A binder for this site has to cover a long, uneven surface where hydrophobic patches on helices and loops lie among charged side chains and exposed backbone. The target is a methylated-DNA--protein-cysteine methyltransferase from Pyrodictiaceae, and the binder is a helical minibinder of 93 residues. All structures and binding effects described here are computed predictions, and none is measured.

Target sequence: MSWKDPRSLRDIVYVLLSAVPLGYTVTYSVLARLAGTSPRAIGVFMRQNRDLIVVPCHRVVSVRGLGGYSRGLSFKEKLLRLEGALSSDGGVLRRITSVEDYWRVLEEQGYTCCSIDV

Starting binder sequence: SAQDELRKALEENDEVKVVDARIKIVEEKIKILSADERAQLEVMKITLQYKKKAGPGAKVEDVAEAADNDPKAKENMKKFHIFLRKVYSRANN

Structure prediction before any mutation:
């Protein structure tokens, strides 16, 4: 098996991203570290996603802001707000910023059962 | 398409249509996935079914709790977490 196949690596990224729970976000760099790739590659894979709600690429954010989104930033913001991921002034409330935090969140969240959206 | 229906429902803030569109999308994906790949979507489907039953304005936390206590959702979430650990191990070893 080769983790260097872009299709296989892309699917790995989508699976790892799909575990980010409702109300949480993850940075490009954390997904890159989880998948053994670069943040630039993560950005490419997010733009290629055709299953926007099943694979929650709107939950991938930059360190300082929301980053980009294939359907536009206002749509990304609306999805995050519906999920309770933004403060009233638009700040990101729960940003996963380390690999350790990614696993801690999955263990502590009580299995809020995936990436549902309200 | 079901994805276009979802986009419109979100823009209109039509919670009933959002839930219906998402169930349709998830069911379509489940039909074409292997057993190993579908566990997360089965949990998502169960959760959306609880959301639909609870109706408009239901708290996300209440829906999530109901789904987390569902035996089928519990079993599929365990499968999904095992799969996630395998995926992570392959990517880093």
């Amino acid at each position: 098996m080769s983790w260097k196949d872009p299709r296989s690596l892309r699917d790995i990224v989508y699976v790892l991203l799909s575990a980010v729970p409702l109300g949480y976000t993850v940075t490009y760099s954390v997904l890159a570290r989880l998948a053994g790739t670069s943040p630039r590659a993560i950005g490419v894979f997010m733009r290629q996603n055709r299953d926007l709600i099943v694979v929650p690429c709107h939950r991938v954010v930059s360190v300082r802001g929301l980053g980009g989104y294939s359907r536009g930033l206002s749509f990304k913001e609306k999805l995050l707000r519906l999920e309770g991921a933004l403060s009233s002034d638009g700040g990101v409330l729960r940003r996963i910023t380390s690999v350790e935090d990614y696993w801690r969140v999955l263990e502590e969240q009580g299995y809020t059962c995936c990436s549902i959206d309200v | 398409s079901a994805q276009d229906e979802l986009r419109k429902a979100l823009e209109e803030n039509d919670e009933v249509k959002v839930v219906d569109a998402r169930i349709k999308i998830v069911e379509e994906k489940i039909k074409i996935l292997s057993a190993d790949e579908r566990a997360q979507l089965e949990v998502m489907k169960i959760t959306l079914q609880y959301k639909k039953k609870a109706g408009p304005g239901a708290k996300v936390e209440d829906v999530a709790e109901a789904a987390d206590n569902d035996p089928k959702a519990k079993e599929n979430m365990k499968k999904f977490h095992i799969f996630l650990r395998k995926v992570y191990s392959r990517a880093n070893n």

At the start, binder helix 5 lies along the target's Ile12, Val15, Leu16 and Trp103. Helices 1 and 2 meet the target loop around Ile53, while helices 3 and 4 reach the target's C-terminal stretch. Each candidate is made from the best design so far and compared with it.

Q: What does p.Arg7Phe, in binder helix 1, do to the starting design?

A: Computed binding goes up sharply. Binder Arg7 lies against the target's Arg71, putting two positive charges together. Phe7 still touches that arginine and also packs against target Leu52, Tyr69 and Phe75. Relief of repulsion and a better match to this largely hydrophobic patch probably both help. The pose also shifts: binder Leu10 gains a backbone hydrogen bond to target Lys78, while binder Asp68 loses its bond to the backbone of target Thr112. The mutation is carried forward.

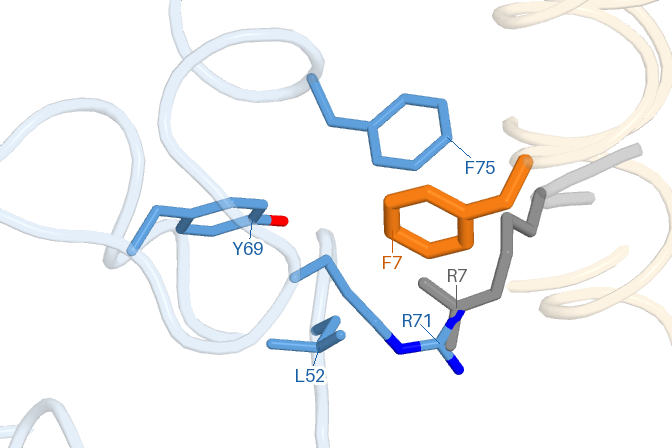
The p.Arg7Phe site, with the old side chain in gray, the new one in orange, and target Leu52, Tyr69, Arg71 and Phe75 in blue. Only one of the repeated predictions is pictured each time, with dashes for its possible hydrogen bonds; the text follows the consensus of the predictions, so the two can differ.

Q: How does a candidate with p.Leu6Lys, p.Glu61Asp and p.Arg85Gln, in helices 1, 4 and 5, fare?

A: Its computed binding goes down a long way. Binder position 6 still meets target Ile53, and binder Asp61 keeps the salt bridge to target Arg94. Binder Gln85 stays on target Trp103 and adds a contact with target Ile116, but loses the salt bridge to target Glu107. A charged lysine against isoleucine is a plausible cost, though the three mutations are not separated.

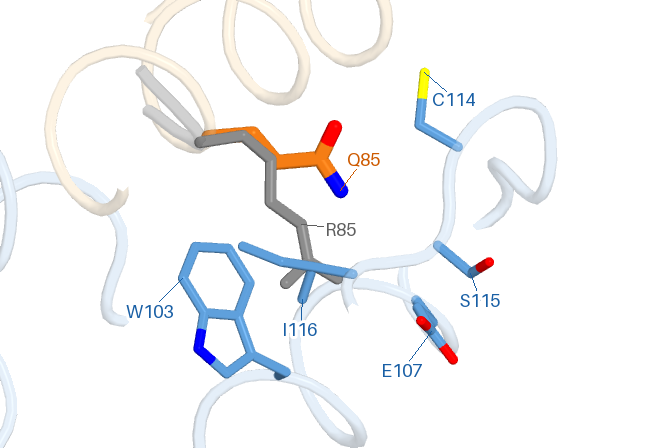
The p.Arg85Gln site with target Trp103, Glu107 and Ile116.

Q: What follows from p.Asn92Ile, at the end of helix 5?

A: Computed binding stays about level. Binder Asn92 hydrogen-bonds to the backbone of target Leu34, which isoleucine only grazes. This bond seems to contribute little, and Asn92 stays.

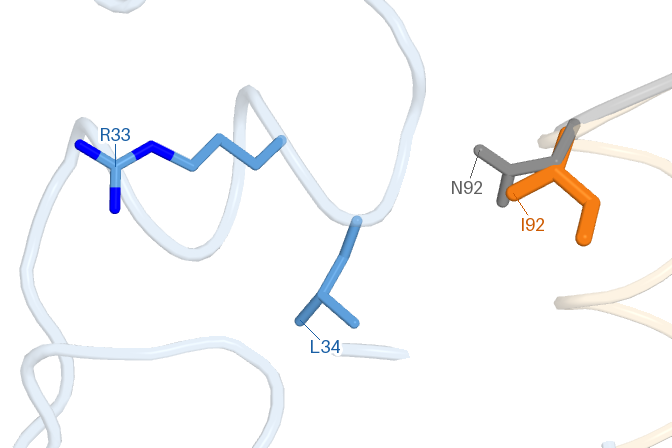
The p.Asn92Ile site beside target Arg33 and Leu34.

Q: What is the effect of p.Ala64Ile, in helix 4?

A: There is little change in computed binding. Binder Ala64 has no steady partner in the current pose, and isoleucine merely brushes target Leu22 and Gln109, apparently burying too little surface to matter.

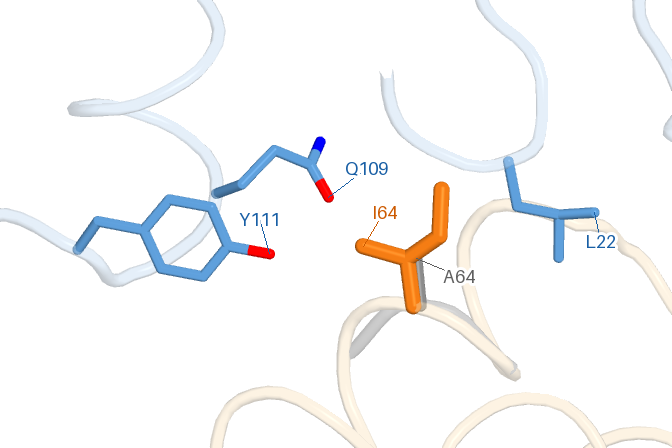
The p.Ala64Ile site with target Leu22, Gln109 and Tyr111.

Q: What is the effect of p.Ala64Leu, at the same position?

A: Computed binding goes up. Where alanine has no steady contact, leucine packs against target Tyr24 and Gln109. Binder Thr47 also gains target Leu22, and binder Met77 gains target Gly110. Leucine branches farther from the backbone than isoleucine and suits a helix better, so shape probably explains the difference between these equally sized residues. Leu64 is kept.

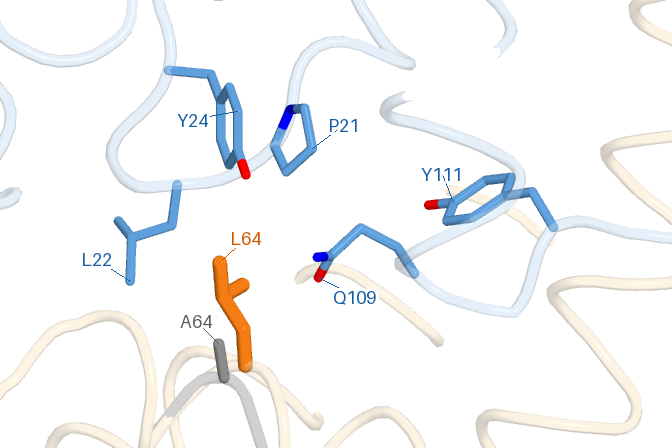
The p.Ala64Leu site with target Leu22, Tyr24 and Gln109.

Q: How does the design respond to p.Arg22Gln, in helix 2?

A: Computed binding holds steady. Binder Arg22 rests on target Ile53 and forms a salt bridge with target Glu83, but it is also close to the target's positive Arg59. Glutamine keeps the packing and hydrogen-bonds to the same glutamate. Losing an attraction and a repulsion together may roughly cancel.

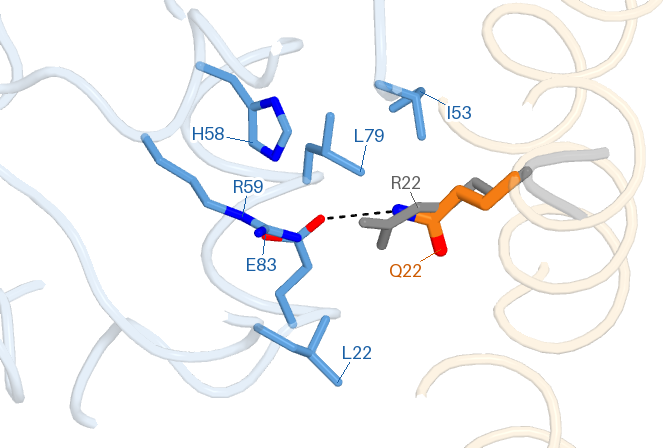
The p.Arg22Gln site among target Ile53, Arg59 and Glu83.

Q: What happens with a smaller side chain there, p.Arg22Ser?

A: Computed binding is again about the same. Serine still touches target Ile53 but has no bond to target Glu83. Among small changes elsewhere, binder Val19 and Lys51 gain packing against target Leu82. The salt bridge looks dispensable, although Arg22 remains in the design.

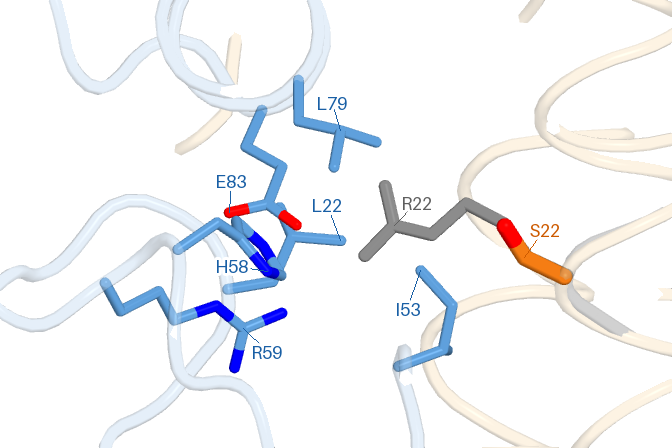
The p.Arg22Ser site with target Ile53, Arg59 and Glu83.

Q: What comes of combining p.Leu33Ala in a loop, p.Glu37Leu in helix 3 and p.Arg90Lys in helix 5?

A: Together they make computed binding go up. Binder Glu37 contacts target Trp3 and Lys4, whereas Leu37 contacts target Trp3 and Pro6. Binder Ala33 stays on the tryptophan, and binder Lys29 and Ile32 join it as binder Phe83 leaves this segment. Position 90 has no steady contact before or after. A better nonpolar cradle for target Trp3 is a reasonable inference, but no single mutation can take the credit. All three are carried forward.

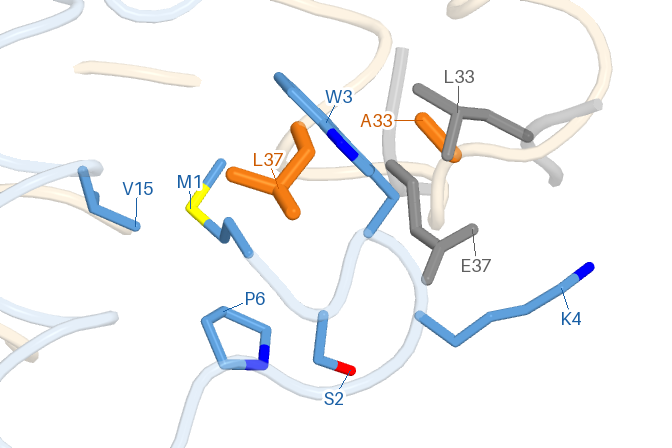
The p.Glu37Leu and p.Leu33Ala sites around target Trp3, Lys4 and Pro6.

Q: What does p.His81Gln do in helix 5?

A: It leaves computed binding roughly unchanged. Binder His81 packs against target Trp103, Tyr111, Thr112 and Cys113, and hydrogen-bonds to the backbone of the last three. Glutamine instead bonds to the backbone of target Leu106 and touches target Glu107, which may compensate.

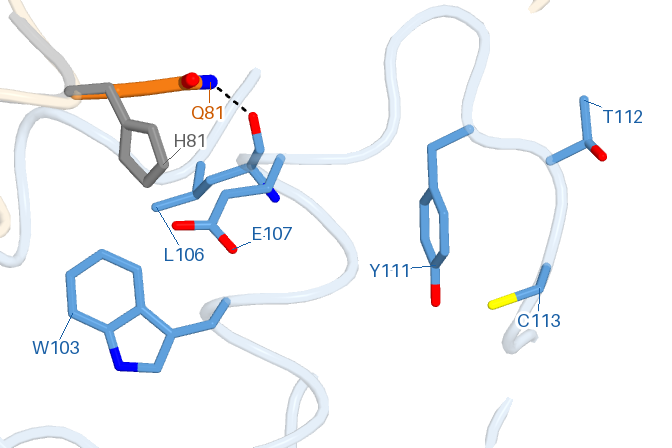
The p.His81Gln site with target Trp103, Leu106, Glu107 and Tyr111.

Q: And what does p.His81Phe do?

A: Computed binding hardly moves. Phenylalanine keeps the histidine's packing partners but cannot make its hydrogen bonds. Taken with the glutamine result, this suggests that those particular bonds are not essential. His81 stays.

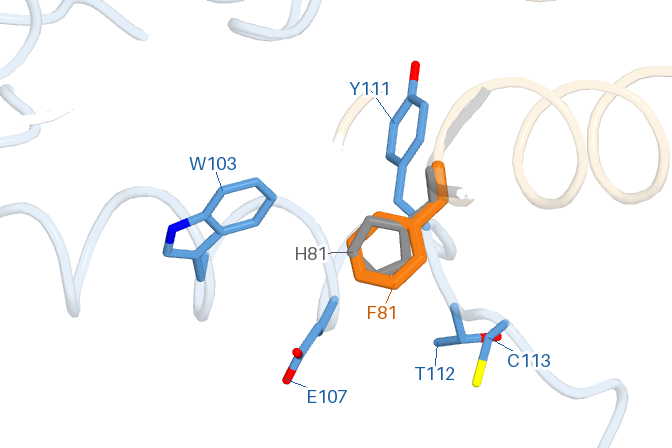
The p.His81Phe site with target Trp103, Tyr111, Thr112 and Cys113.

Q: How do p.Phe7Ala in helix 1, and p.His81Gly and p.Ala91Leu in helix 5, perform together?

A: Computed binding goes down steeply, and the binder cannot be placed reliably, so only the old contacts offer clues. Alanine removes the ring that meets target Leu52, Tyr69, Arg71 and Phe75. Glycine strips the packing from position 81 and may loosen the helix, while leucine may crowd target Ala35. Any of these could contribute.

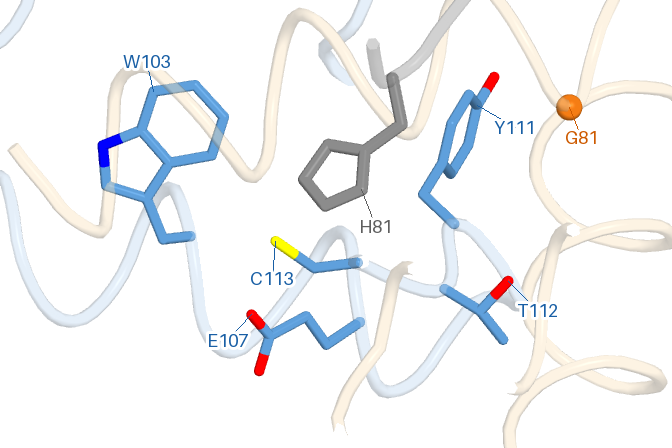
The p.His81Gly site, laid onto the earlier design's pose, with target Trp103, Tyr111 and Cys113.

Q: What results from p.Arg22Met, p.Gln40Ser and p.Asp68Asn, in helices 2, 3 and 4?

A: Computed binding is comparable to that of the best design so far. Methionine keeps target Ile53 without the salt bridge. Binder Gln40 hydrogen-bonds to target Tyr111 and the backbone of target Ser18, while the shorter serine scarcely reaches the latter. Binder Asn68 trades a bond to the backbone of target Gly110 for bonds to target Gln109. These changes may be minor or may offset one another, and none is kept.

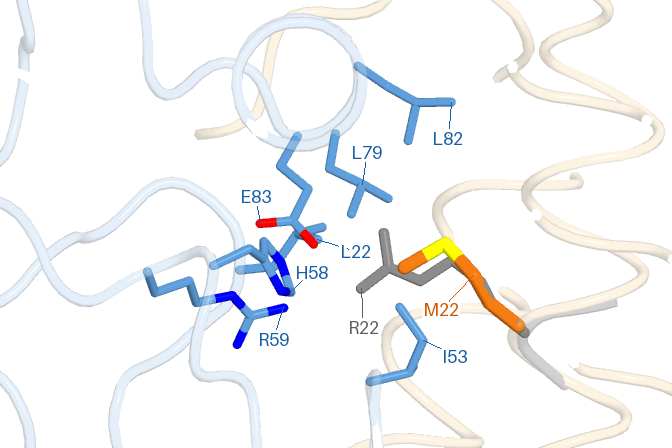
The p.Arg22Met site with target Ile53, Arg59 and Glu83.

Q: How does p.Val87Leu, in helix 5, compare?

A: It makes no clear difference to computed binding. Both side chains sit on target Ile12 and Val15, so this hydrophobic patch appears to accept the extra carbon without rewarding it.

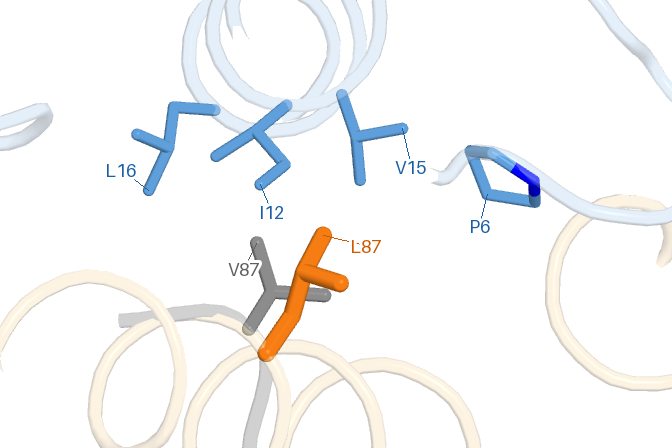
The p.Val87Leu site with target Ile12, Val15 and Leu16.

Q: What happens with p.Glu11Ile, p.Arg22Lys and p.Phe80Trp, in helices 1, 2 and 5?

A: Computed binding goes down by a large margin. Binder position 11 keeps target Phe75, and Lys22 keeps target Ile53 but loses the salt bridge. Binder Phe80 touches target Val15, Ala19 and Tyr111, of which tryptophan retains only Val15, and binder Gln40 loses target Tyr111 too. Since other candidates tolerate losing that salt bridge, the bulkier ring is a reasonable suspect, though it is not tested alone.

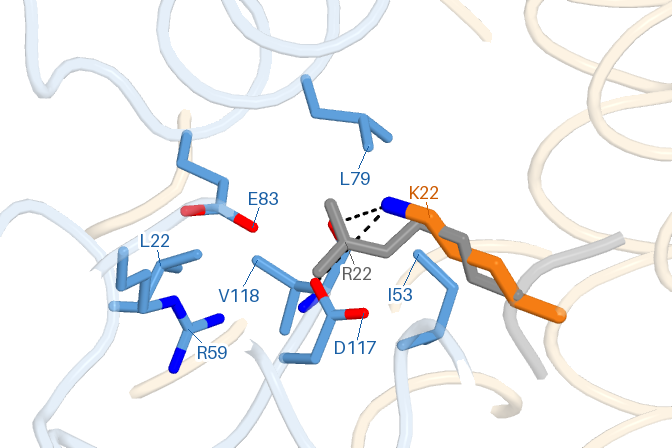
The p.Arg22Lys site with target Ile53, Arg59 and Glu83.

Q: What do p.Gln40Val and p.Leu41Glu in helix 3 do alongside p.Val60Ser in helix 4?

A: Computed binding goes far down, with no dependable pose. In the best design so far, Leu41 packs against target Trp3 and Val54, and Val60 against target Leu22 and Gly84. A charge and a small polar group probably suit these spots poorly, and valine cannot make the side-chain hydrogen bonds of binder Gln40. The share of each is unknown.

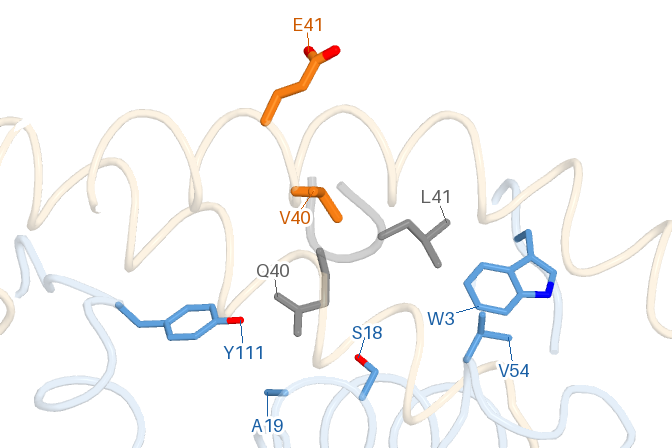
The p.Gln40Val and p.Leu41Glu sites, laid onto the earlier design's pose, with target Trp3, Ser18, Val54 and Tyr111.

Q: How does a candidate with p.Met77Ile, p.Tyr88Phe and p.Ala91Met, all in helix 5, fare?

A: Its computed binding goes down heavily, and its placement is uncertain. Beforehand, binder Met77 lies along target Gln109 to Tyr111, binder Tyr88 meets target Leu34 and Trp103, and binder Ala91 meets target Ala35. Branching at 77, the missing hydroxyl at 88 or extra bulk at 91 could each disturb the fit, but there are no reliable new contacts to decide among them.

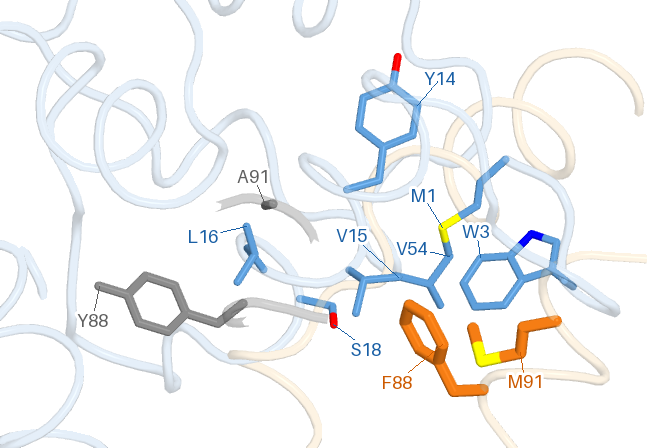
The p.Tyr88Phe and p.Ala91Met sites, laid onto the earlier design's pose, with target Trp3, Tyr14, Val15 and Leu16.

Q: What is the outcome of p.Ala33Phe in a loop, p.Glu61Gln in helix 4 and p.Ala91Thr in helix 5?

A: Computed binding goes down greatly, and no trustworthy pose emerges. Phenylalanine may crowd target Trp3, glutamine cannot keep the salt bridge to target Arg94, and threonine adds a branched side chain beside target Ala35. Every candidate that enlarges binder Ala91 fares badly, which hints at limited room, but each carries other mutations as well.

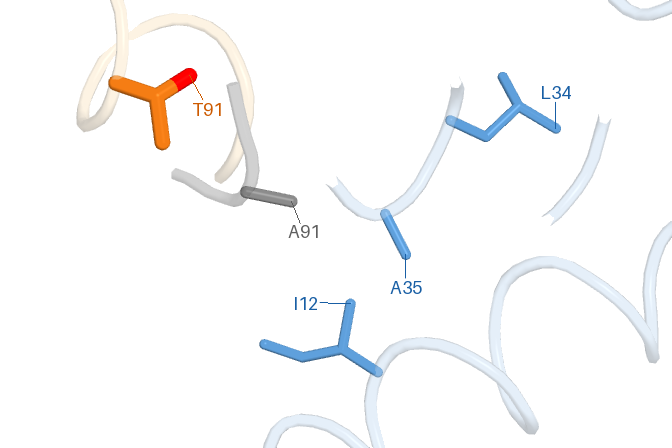
The p.Ala91Thr site, laid onto the earlier design's pose, with target Ile12, Leu34 and Ala35.

Q: What does p.Asn13Trp do in the loop after helix 1?

A: Computed binding remains much the same. A hydrogen bond to target Lys78 gives way to packing against target Lys78, Arg81 and Leu82. Elsewhere, binder Val26 loses target Val54 and binder Gln40 loses target Tyr111, perhaps offsetting the added surface.

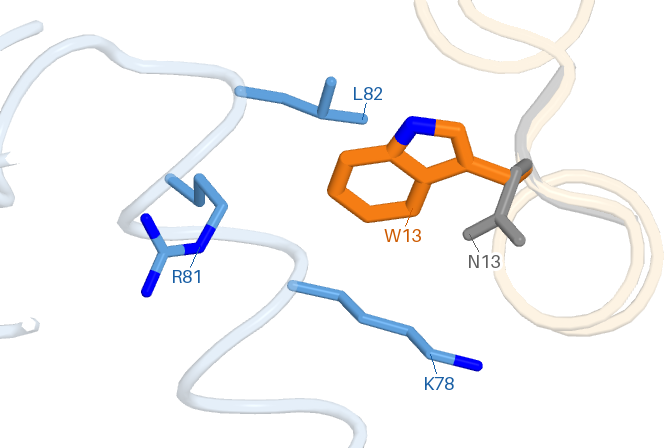
The p.Asn13Trp site with target Lys78, Arg81 and Leu82.

Q: How does the design respond to p.Arg85Leu, in helix 5?

A: Computed binding is essentially unchanged. Leucine keeps target Trp103, adds target Ile116 and gives up the salt bridge to target Glu107. Glutamine makes the same exchange in the earlier candidate with p.Leu6Lys and p.Glu61Asp, so losing this bridge is unlikely to explain that drop by itself.

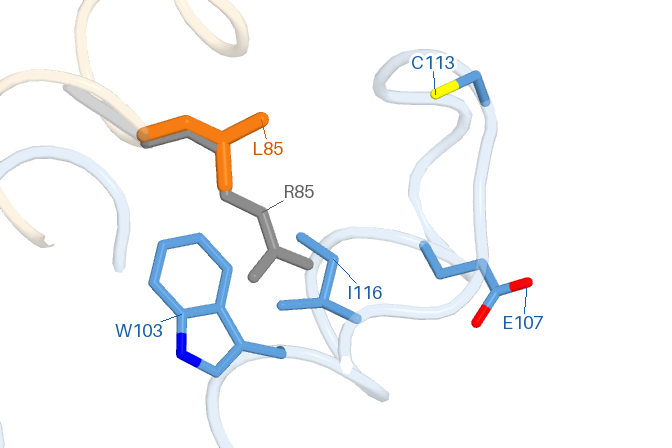
The p.Arg85Leu site with target Trp103, Glu107 and Ile116.

The best design overall carries p.Arg7Phe, p.Leu33Ala, p.Glu37Leu, p.Ala64Leu and p.Arg90Lys. Its computed binding is far above that of the start, and its interface is predicted with confidence.

Final binder sequence: SAQDELFKALEENDEVKVVDARIKIVEEKIKIASADLRAQLEVMKITLQYKKKAGPGAKVEDVLEAADNDPKAKENMKKFHIFLRKVYSKANN

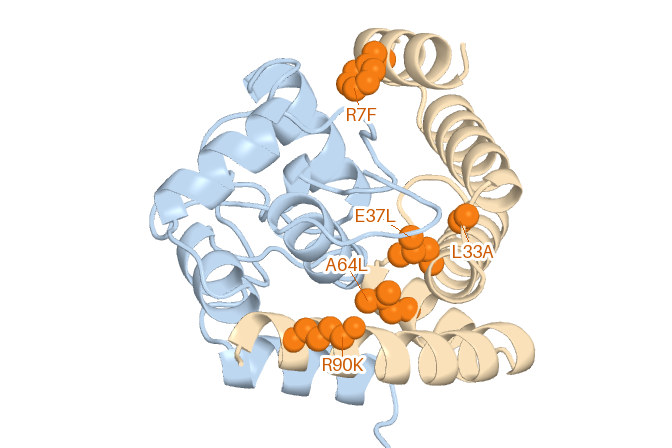
The whole final complex, with the target in pale blue, the binder in pale orange and the side chains that differ from the start as orange spheres.

The predictions favor nonpolar side chains fitted to several separate patches. The clearest preferences are phenylalanine at binder position 7, against target Leu52, Tyr69, Arg71 and Phe75, and leucine at 64, against target Tyr24 and Gln109. Binder Ala33 and Leu37, supported only as part of a group, join Leu41 around target Trp3. Binder Phe80, Leu84, Val87 and Tyr88 cover the helical surface around target Val15 and Trp103. Binder positions 13, 22, 81, 85 and 92 can give up their polar bonds at little predicted cost.

The predictions argue against a positive charge facing target Arg71. Less certainly, because the evidence comes from combined mutations, they also argue against charged or polar residues at binder positions 6, 41 and 60, tryptophan at 80, and anything larger than alanine at 91.